Interviewer: What is the target, and where does the nanobody sit?

Designer: It is a DUF5655 domain-containing protein from Bacillota. The site is mostly helical, with hydrophobic side chains among polar and acidic ones.

Interviewer: The target sequence is: MSERDNKLNIIEQFKILIKSIDKYDRHYYYLDLKNKKKPALIVMQLSHTGNGYINGSYVNTSAYKTTKAGDINIKNLTDAEIIQLIDEAIHNLT

The starting nanobody is: EVQVVESGGGLVQPGGSLRLSCAASGFSFSINLLAMGWYRQAPGNQHERVAIILYNGAANYPDSVKGRFTISRDNAKNTGYLQMNSLKSEDTAVYYCAAFKRGRPVKDYWGQGTQVTVSS

Here is the predicted structure of the unmutated complex.
């Protein structure tokens, strides 16, 4: 199983998230909001190498390195870290 | 002190079944469990996750074991389980239980492992 496939399996346990795939085979996960204008982007640009990002706008980023845009690269995060960050983002938005 | 202890490993013929147990002490699954998982390592290989179950009961498996392995847990007993059916020689490994406790930071607790050997 690839590094990306391992991450897909973890993320897809959150059934509330809606998946999208771009033309470069990068995976995105969204949460529909009650205001219904636009869904919140939680996980973005998850590529075949296992690079991908959790949107730093929805989680406490103080324990993590962030990109210039403020997002957390998940490539080297543990299963537990990915799970807790996604759970935190969902909690903060709902 | 938090402890996680695996049991239920052993020698089994191909096609057989085993049920692994993962007993945790020192924290409450019903209050603090984020997720728990089963991981395995065969000689010469990296660790592989073979099952994971979230606090809300959602479970997932890699294709290599999907349909053969089932993770479950009993929150009242602070115990997780891995039912392994239709075992193959490539399932031979040391199996580790991991319990992930909610927190900042999230905390991983790992057992010492239990050997599963699938051989005729």
């Amino acid at each position: 199983m690839s590094e990306r496939d391992n991450k897909l399996n973890i993320i897809e346990q959150f059934k509330i998230l809606i998946k999208s795939i771009d033309k470069y085979d990068r995976h995105y996960y969204y949460l529909d909001l009650k205001n219904k204008k636009k869904p919140a982007l939680i996980v973005m640009q998850l590529s075949h190498t296992g690079n991908g990002y959790i949107n730093g706008s929805y989680v406490n980023t103080s324990a993590y390195k962030t990109t210039k845009a403020g997002d957390i690269n998940i490539k080297n995060l543990t299963d537990a870290e990915i799970i807790q960050l996604i759970d935190e983002a969902i909690h903060n938005l709902t | 002190e938090v402890q996680v202890v695996e049991s239920g490993g052993g020698l089994v013929q191909p096609g057989g079944s085993l049920r692994l147990s993962c007993a945790a002490s020192g924290f409450s699954f019903s209050i603090n469990l984020l997720a728990m998982g089963w991981y395995r390592q065969a000689p010469g290989n990296q660790h592989e996750r073979v099952a994971i179950i979230l606090y809300n009961g959602a479970a997932n498996y890699p294709d290599s074991v999907k349909g053969r392995f089932t993770i479950s847990r009993d929150n009242a007993k602070n115990t997780g389980y891995l039912q392994m059916n239709s075992l193959k020689s490539e399932d031979t490994a040391v199996y580790y239980c991991a319990a992930f406790k909610r927190g900042r930071p999230v905390k991983d607790y790992w057992g010492q492992g239990t050997q599963v050997t699938v051989s005729s």

How should we read the results?

Designer: Structures and binding effects alike are predictions, so experiments might show something different. Numbering is sequential along each chain, and every swap is in the binder.

Interviewer: What does R104L/V106I do?

Designer: It is expected to hurt. In CDR3, Ile106 keeps valine's contacts with target Ala80, Glu81 and Gln84. Leu104 loses arginine's salt bridge to target Glu88 and only grazes target Asn60. Either swap could be responsible.

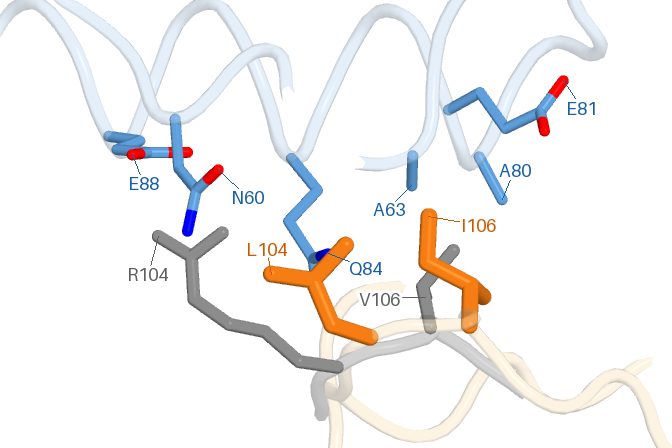
R104L/V106I near target Asn60, Ala80, Glu81, Gln84 and Glu88, with old side chains gray, new ones orange and target residues blue. Throughout, dashed lines are the polar contacts of just the one model drawn; the text goes by what most predictions agree on, which may be fewer bonds.

Interviewer: And F100D/R104H?

Designer: The calculation strongly disfavors it, finding no reliable binding arrangement. CDR3's Phe100 normally rests against target Asp79 and Ala80, so aspartate may trade packing for charge repulsion. Replacing binder Arg104 could also contribute.

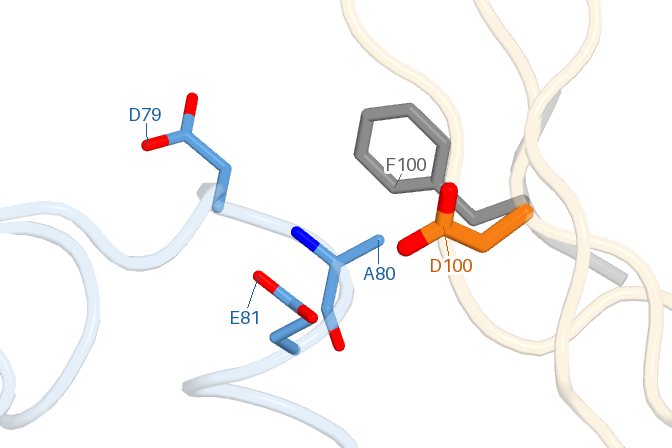
F100D laid onto the earlier pose, beside target Asp79, Ala80 and Glu81.

Interviewer: What about L54F alone?

Designer: It is expected to be a much weaker binder. CDR2's Leu54 nestles against target Gln13, Phe14 and Ile83, while the variant has no convincing placement. The ring is probably too bulky there.

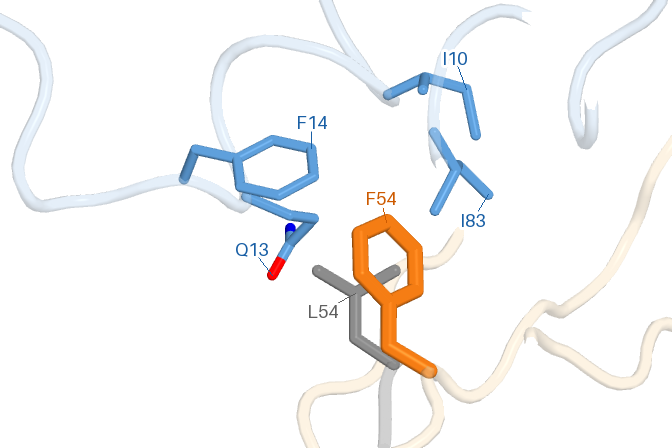
L54F beside target Gln13, Phe14 and Ile83.

Interviewer: How does L34W/I52Y/V106S fare?

Designer: It is strongly disfavored, and its placement is uncertain. Originally, binder Leu34 meets target Ile83 and Gln84, Ile52 meets target Gln13, and Val106 lies along the target's Ala80 helix. The aromatics may crowd the interface, while serine offers less packing surface.

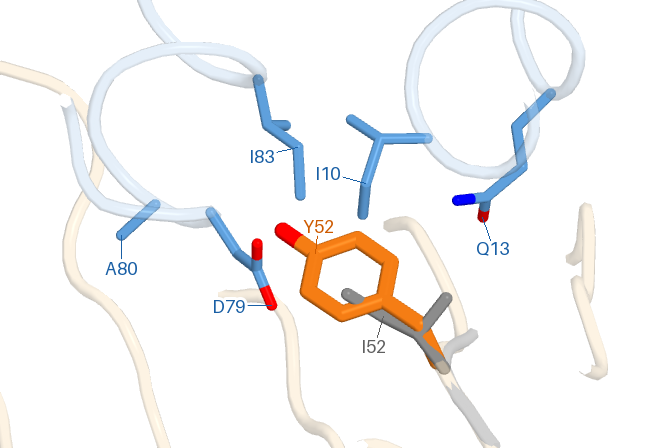
I52Y laid onto the earlier pose, near target Ile10, Gln13 and Ile83.

Interviewer: What happens with R102E?

Designer: It is expected to hurt badly, and no dependable complex emerges. CDR3's Arg102 forms a salt bridge with target Asp87, so glutamate likely turns attraction into repulsion.

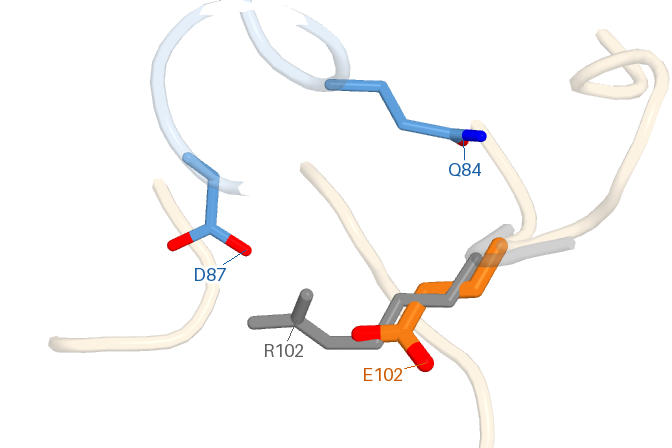
R102E near target Gln84 and Asp87.

Interviewer: And A58S?

Designer: The calculation favors it, making this the best design so far. CDR2's Ala58 only brushes target Gln13, whereas Ser58 makes a backbone hydrogen bond to it. Serine may help by settling the loop's position.

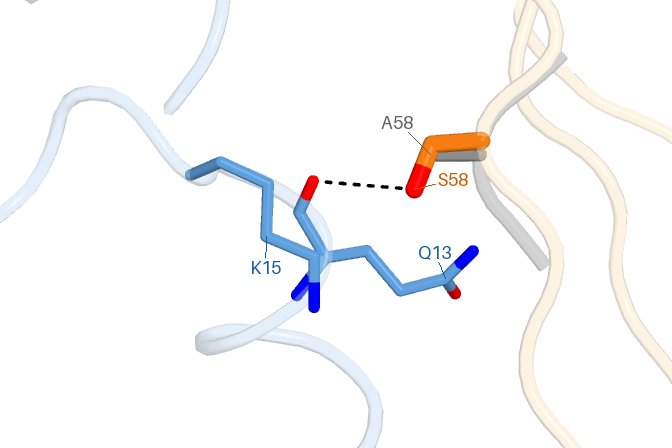
A58S beside target Gln13 and Lys15.

Interviewer: With Ser58 carried forward, what does L34G/L54M/P105A do?

Designer: It is expected to bind much more weakly, with no reliable placement. Glycine removes the side chain facing target Ile83 and Gln84, and flexible methionine may fit target Phe14 less snugly. Binder Pro105 has no lasting target contact, but could shape CDR3.

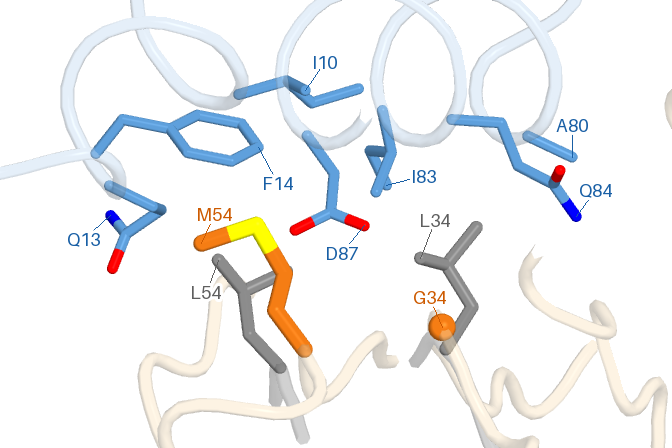
L34G and L54M near target Gln13, Phe14, Ile83 and Gln84.

Interviewer: What about L34E/A35G/V106F?

Designer: It is strongly disfavored. Glu34 still meets target Ile83 but brings negative charge near target Asp87, a plausible penalty. Gly35 loses a faint contact with that isoleucine, while Phe106 keeps valine's partners. Binder Ile52 and Tyr55 also stop packing against target Ile10 and Asp87, respectively.

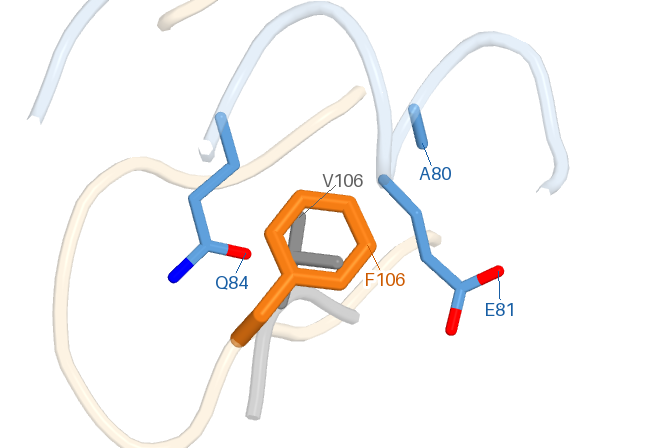
V106F beside target Ala80, Glu81 and Gln84.

Interviewer: And L54I/R104S?

Designer: It is expected to make little difference and is not kept. Ile54 retains leucine's partners, while Ser104 gives up target Asn60 and Glu88. New contacts elsewhere, including binder Tyr55 against target Phe14, may compensate, or the arginine may simply matter little.

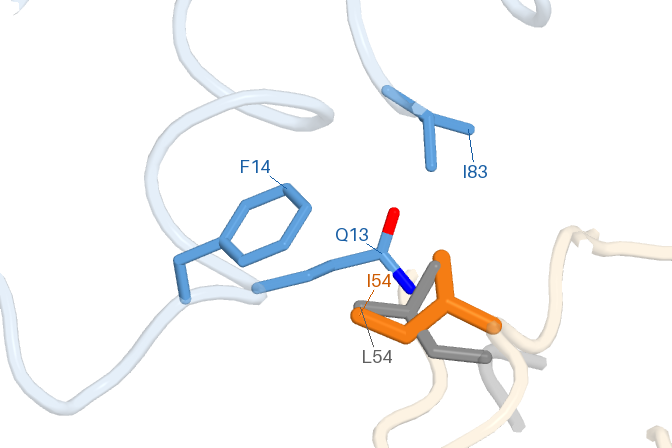
L54I beside target Gln13, Phe14 and Ile83.

Interviewer: How does L54F/S58G/R102K fare?

Designer: It is expected to hurt greatly, leaving no trustworthy complex. L54F is already disfavored alone and may suffice. Glycine could also loosen the loop at target Gln13, and lysine may not reproduce arginine's pairing with target Asp87.

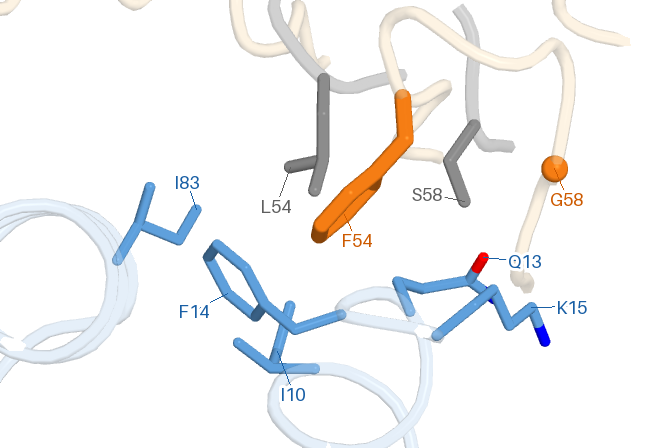
L54F and S58G near target Gln13, Phe14, Lys15 and Ile83.

Interviewer: What does A35S/S58R/N60F do?

Designer: The calculation strongly disfavors it, and the nanobody sits differently. Binder positions 58 and 60 lose their hydrogen bonds to target Gln13 and Asn9. Instead, Arg58 pairs with target Asp87 and Phe60 meets target Phe14 and Ile83, while Ser35 makes no lasting contact. Attractive new contacts need not improve the whole interface.

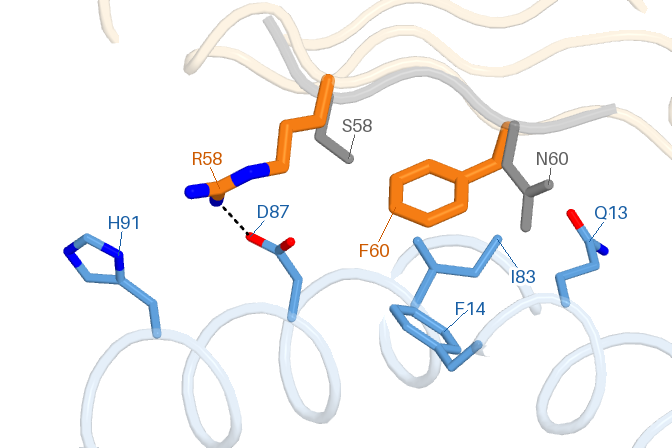
S58R and N60F near target Phe14, Ile83 and Asp87, with the old binder laid onto the new pose.

Interviewer: And Y55D/P105V/D108G?

Designer: It is expected to be a far weaker binder. CDR2's Tyr55 lies against target Asp87 and hydrogen-bonds to it; aspartate does neither and may be repelled. Gly108 loses light contacts with target Thr78 and Ala80, while binder position 105 stays off the target.

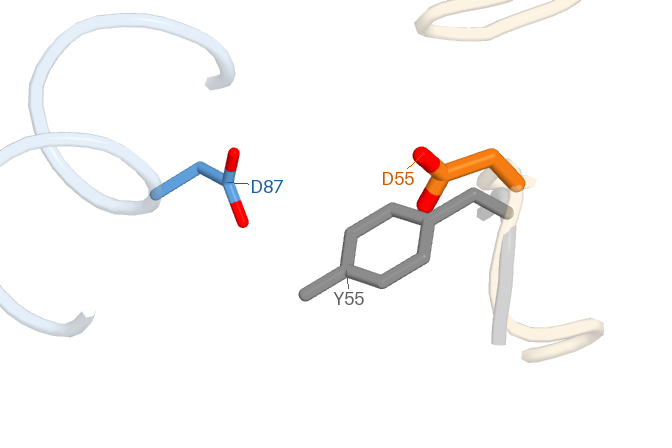
Y55D near target Asp87.

Interviewer: What about I52E/R102L?

Designer: It is heavily disfavored, with no credible placement. Glutamate puts a charge where binder Ile52 meets the target's hydrophobic Ile10, and leucine cannot form a salt bridge with target Asp87. Both are plausible costs.

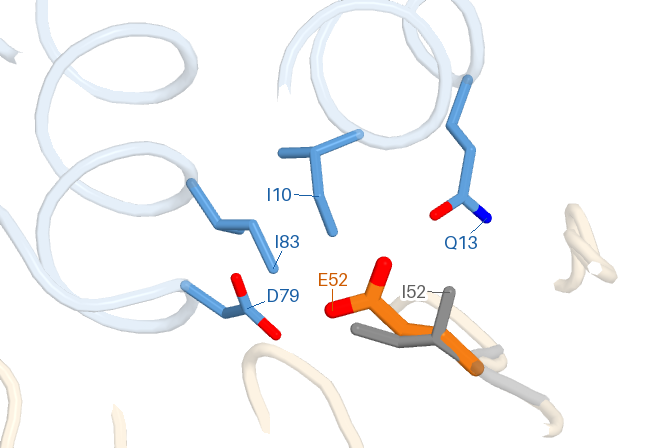
I52E laid onto the earlier pose, near target Ile10, Gln13 and Asp79.

Interviewer: How does L34F/I52V/F100Y fare?

Designer: It is expected to hurt greatly, and the arrangement becomes uncertain. The original residues cover target Ile83, Ile10 and Ala80, respectively. A larger ring, a shorter branch and an added hydroxyl may together spoil a close fit.

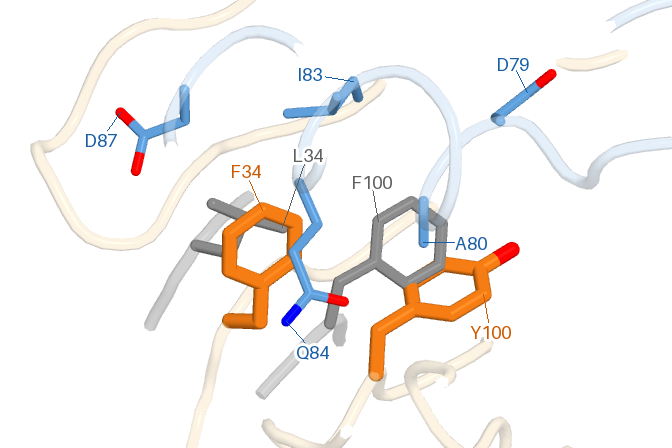
L34F and F100Y near target Asp79, Ala80, Ile83 and Gln84.

Interviewer: And Y55V/S58T?

Designer: The calculation strongly disfavors it. Val55 loses tyrosine's hold on target Asp87, and Thr58 rests against target Gln13 without serine's backbone hydrogen bond, though binder Ile52 gains such a bond. Together with the Y55D variant, this suggests the tyrosine matters.

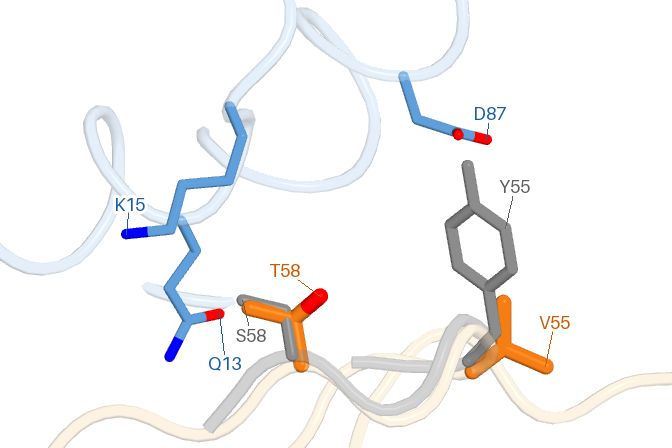
Y55V/S58T near target Gln13, Lys15 and Asp87.

Interviewer: What happens with N32G/L54I/D108E?

Designer: It is expected to help and becomes the best design so far. CDR3's Asp108 hardly reaches target Thr78 and Ala80, whereas the longer Glu108 packs against both and hydrogen-bonds to Thr78. Ile54 keeps leucine's partners, binder Tyr55 gains target Phe14, and binder position 32 stays off the target. Glutamate's reach is a plausible explanation, though no variant isolates it.

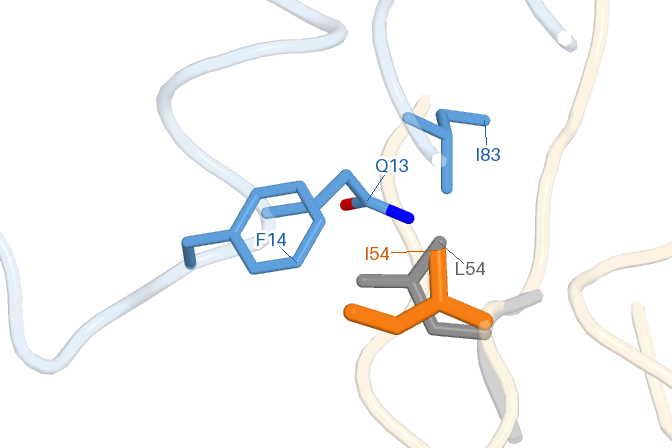
L54I near target Gln13, Phe14 and Ile83.

Interviewer: On that background, what does L33F/R104S do?

Designer: It is favored by the calculation, and both swaps are kept. CDR1's position 33 has no lasting target contact before or after. Ser104 loses arginine's hydrogen bond and packing with target Asn60, and binder Pro62 leaves target Met1. The contacts do not explain the gain.

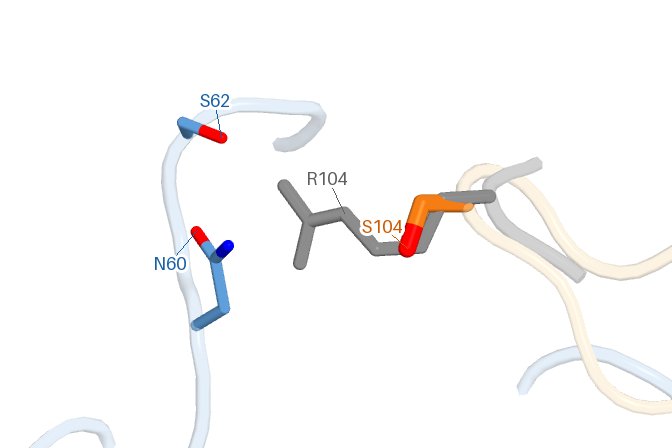
R104S near target Asn60 and Ser62.

Interviewer: And A35S alone?

Designer: It is expected to hurt badly. Alanine and serine both just graze target Ile83, and binder Pro62 regains target Met1, so the contacts offer no clear cause. The hydroxyl may be poorly accommodated in this part of CDR1.

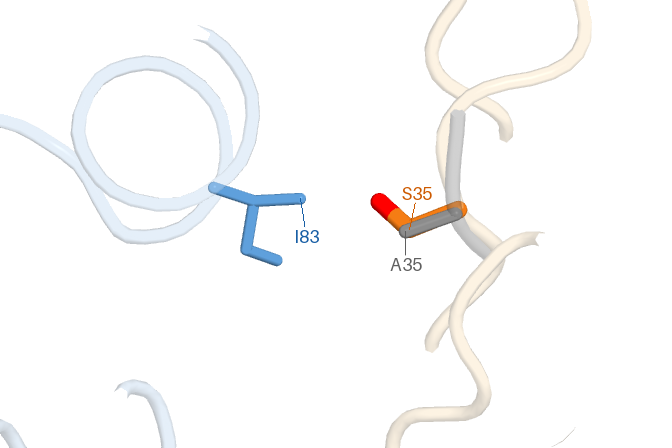
A35S beside target Ile83.

Interviewer: Which design comes out best overall?

Designer: The one carrying N32G/L33F/L54I/A58S/R104S/D108E. It is expected to be a much stronger binder than the start, with a confidently modelled interface.

Its sequence is: EVQVVESGGGLVQPGGSLRLSCAASGFSFSIGFLAMGWYRQAPGNQHERVAIIIYNGSANYPDSVKGRFTISRDNAKNTGYLQMNSLKSEDTAVYYCAAFKRGSPVKEYWGQGTQVTVSS

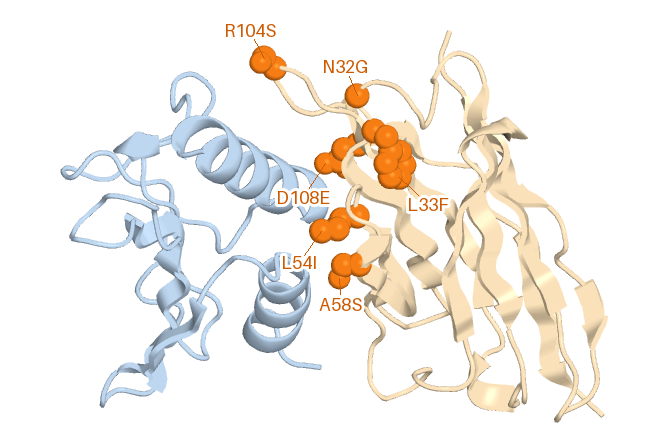
The final complex, with the target pale blue, the binder pale orange and side chains that differ from the start as orange spheres.

Interviewer: So what does this target want from a binder?

Designer: The predictions favor closely fitted hydrophobic side chains: binder Leu34 against target Ile83, Ile52 against target Ile10, leucine or isoleucine at 54 against target Phe14 and Ile83, and Phe100 and Val106 against target Ala80.

Around these, they favor polar partners. Binder Tyr55 and Arg102 engage target Asp87, Ser58 makes a backbone hydrogen bond to target Gln13, and Glu108 reaches target Thr78. The binder's framework Tyr39 and Arg49 hold target Asp79, and its Gly103 backbone bonds to target Gln84, though no variant tests them. Binder Arg104 appears dispensable.

The clearest things to avoid in the binder are phenylalanine at 54, glutamate at 102 and serine at 35, each disfavored alone. Combined swaps also argue, less directly, against acids at 34, 52, 55 or 100, bulky rings at 34 or 52, and losing Tyr55.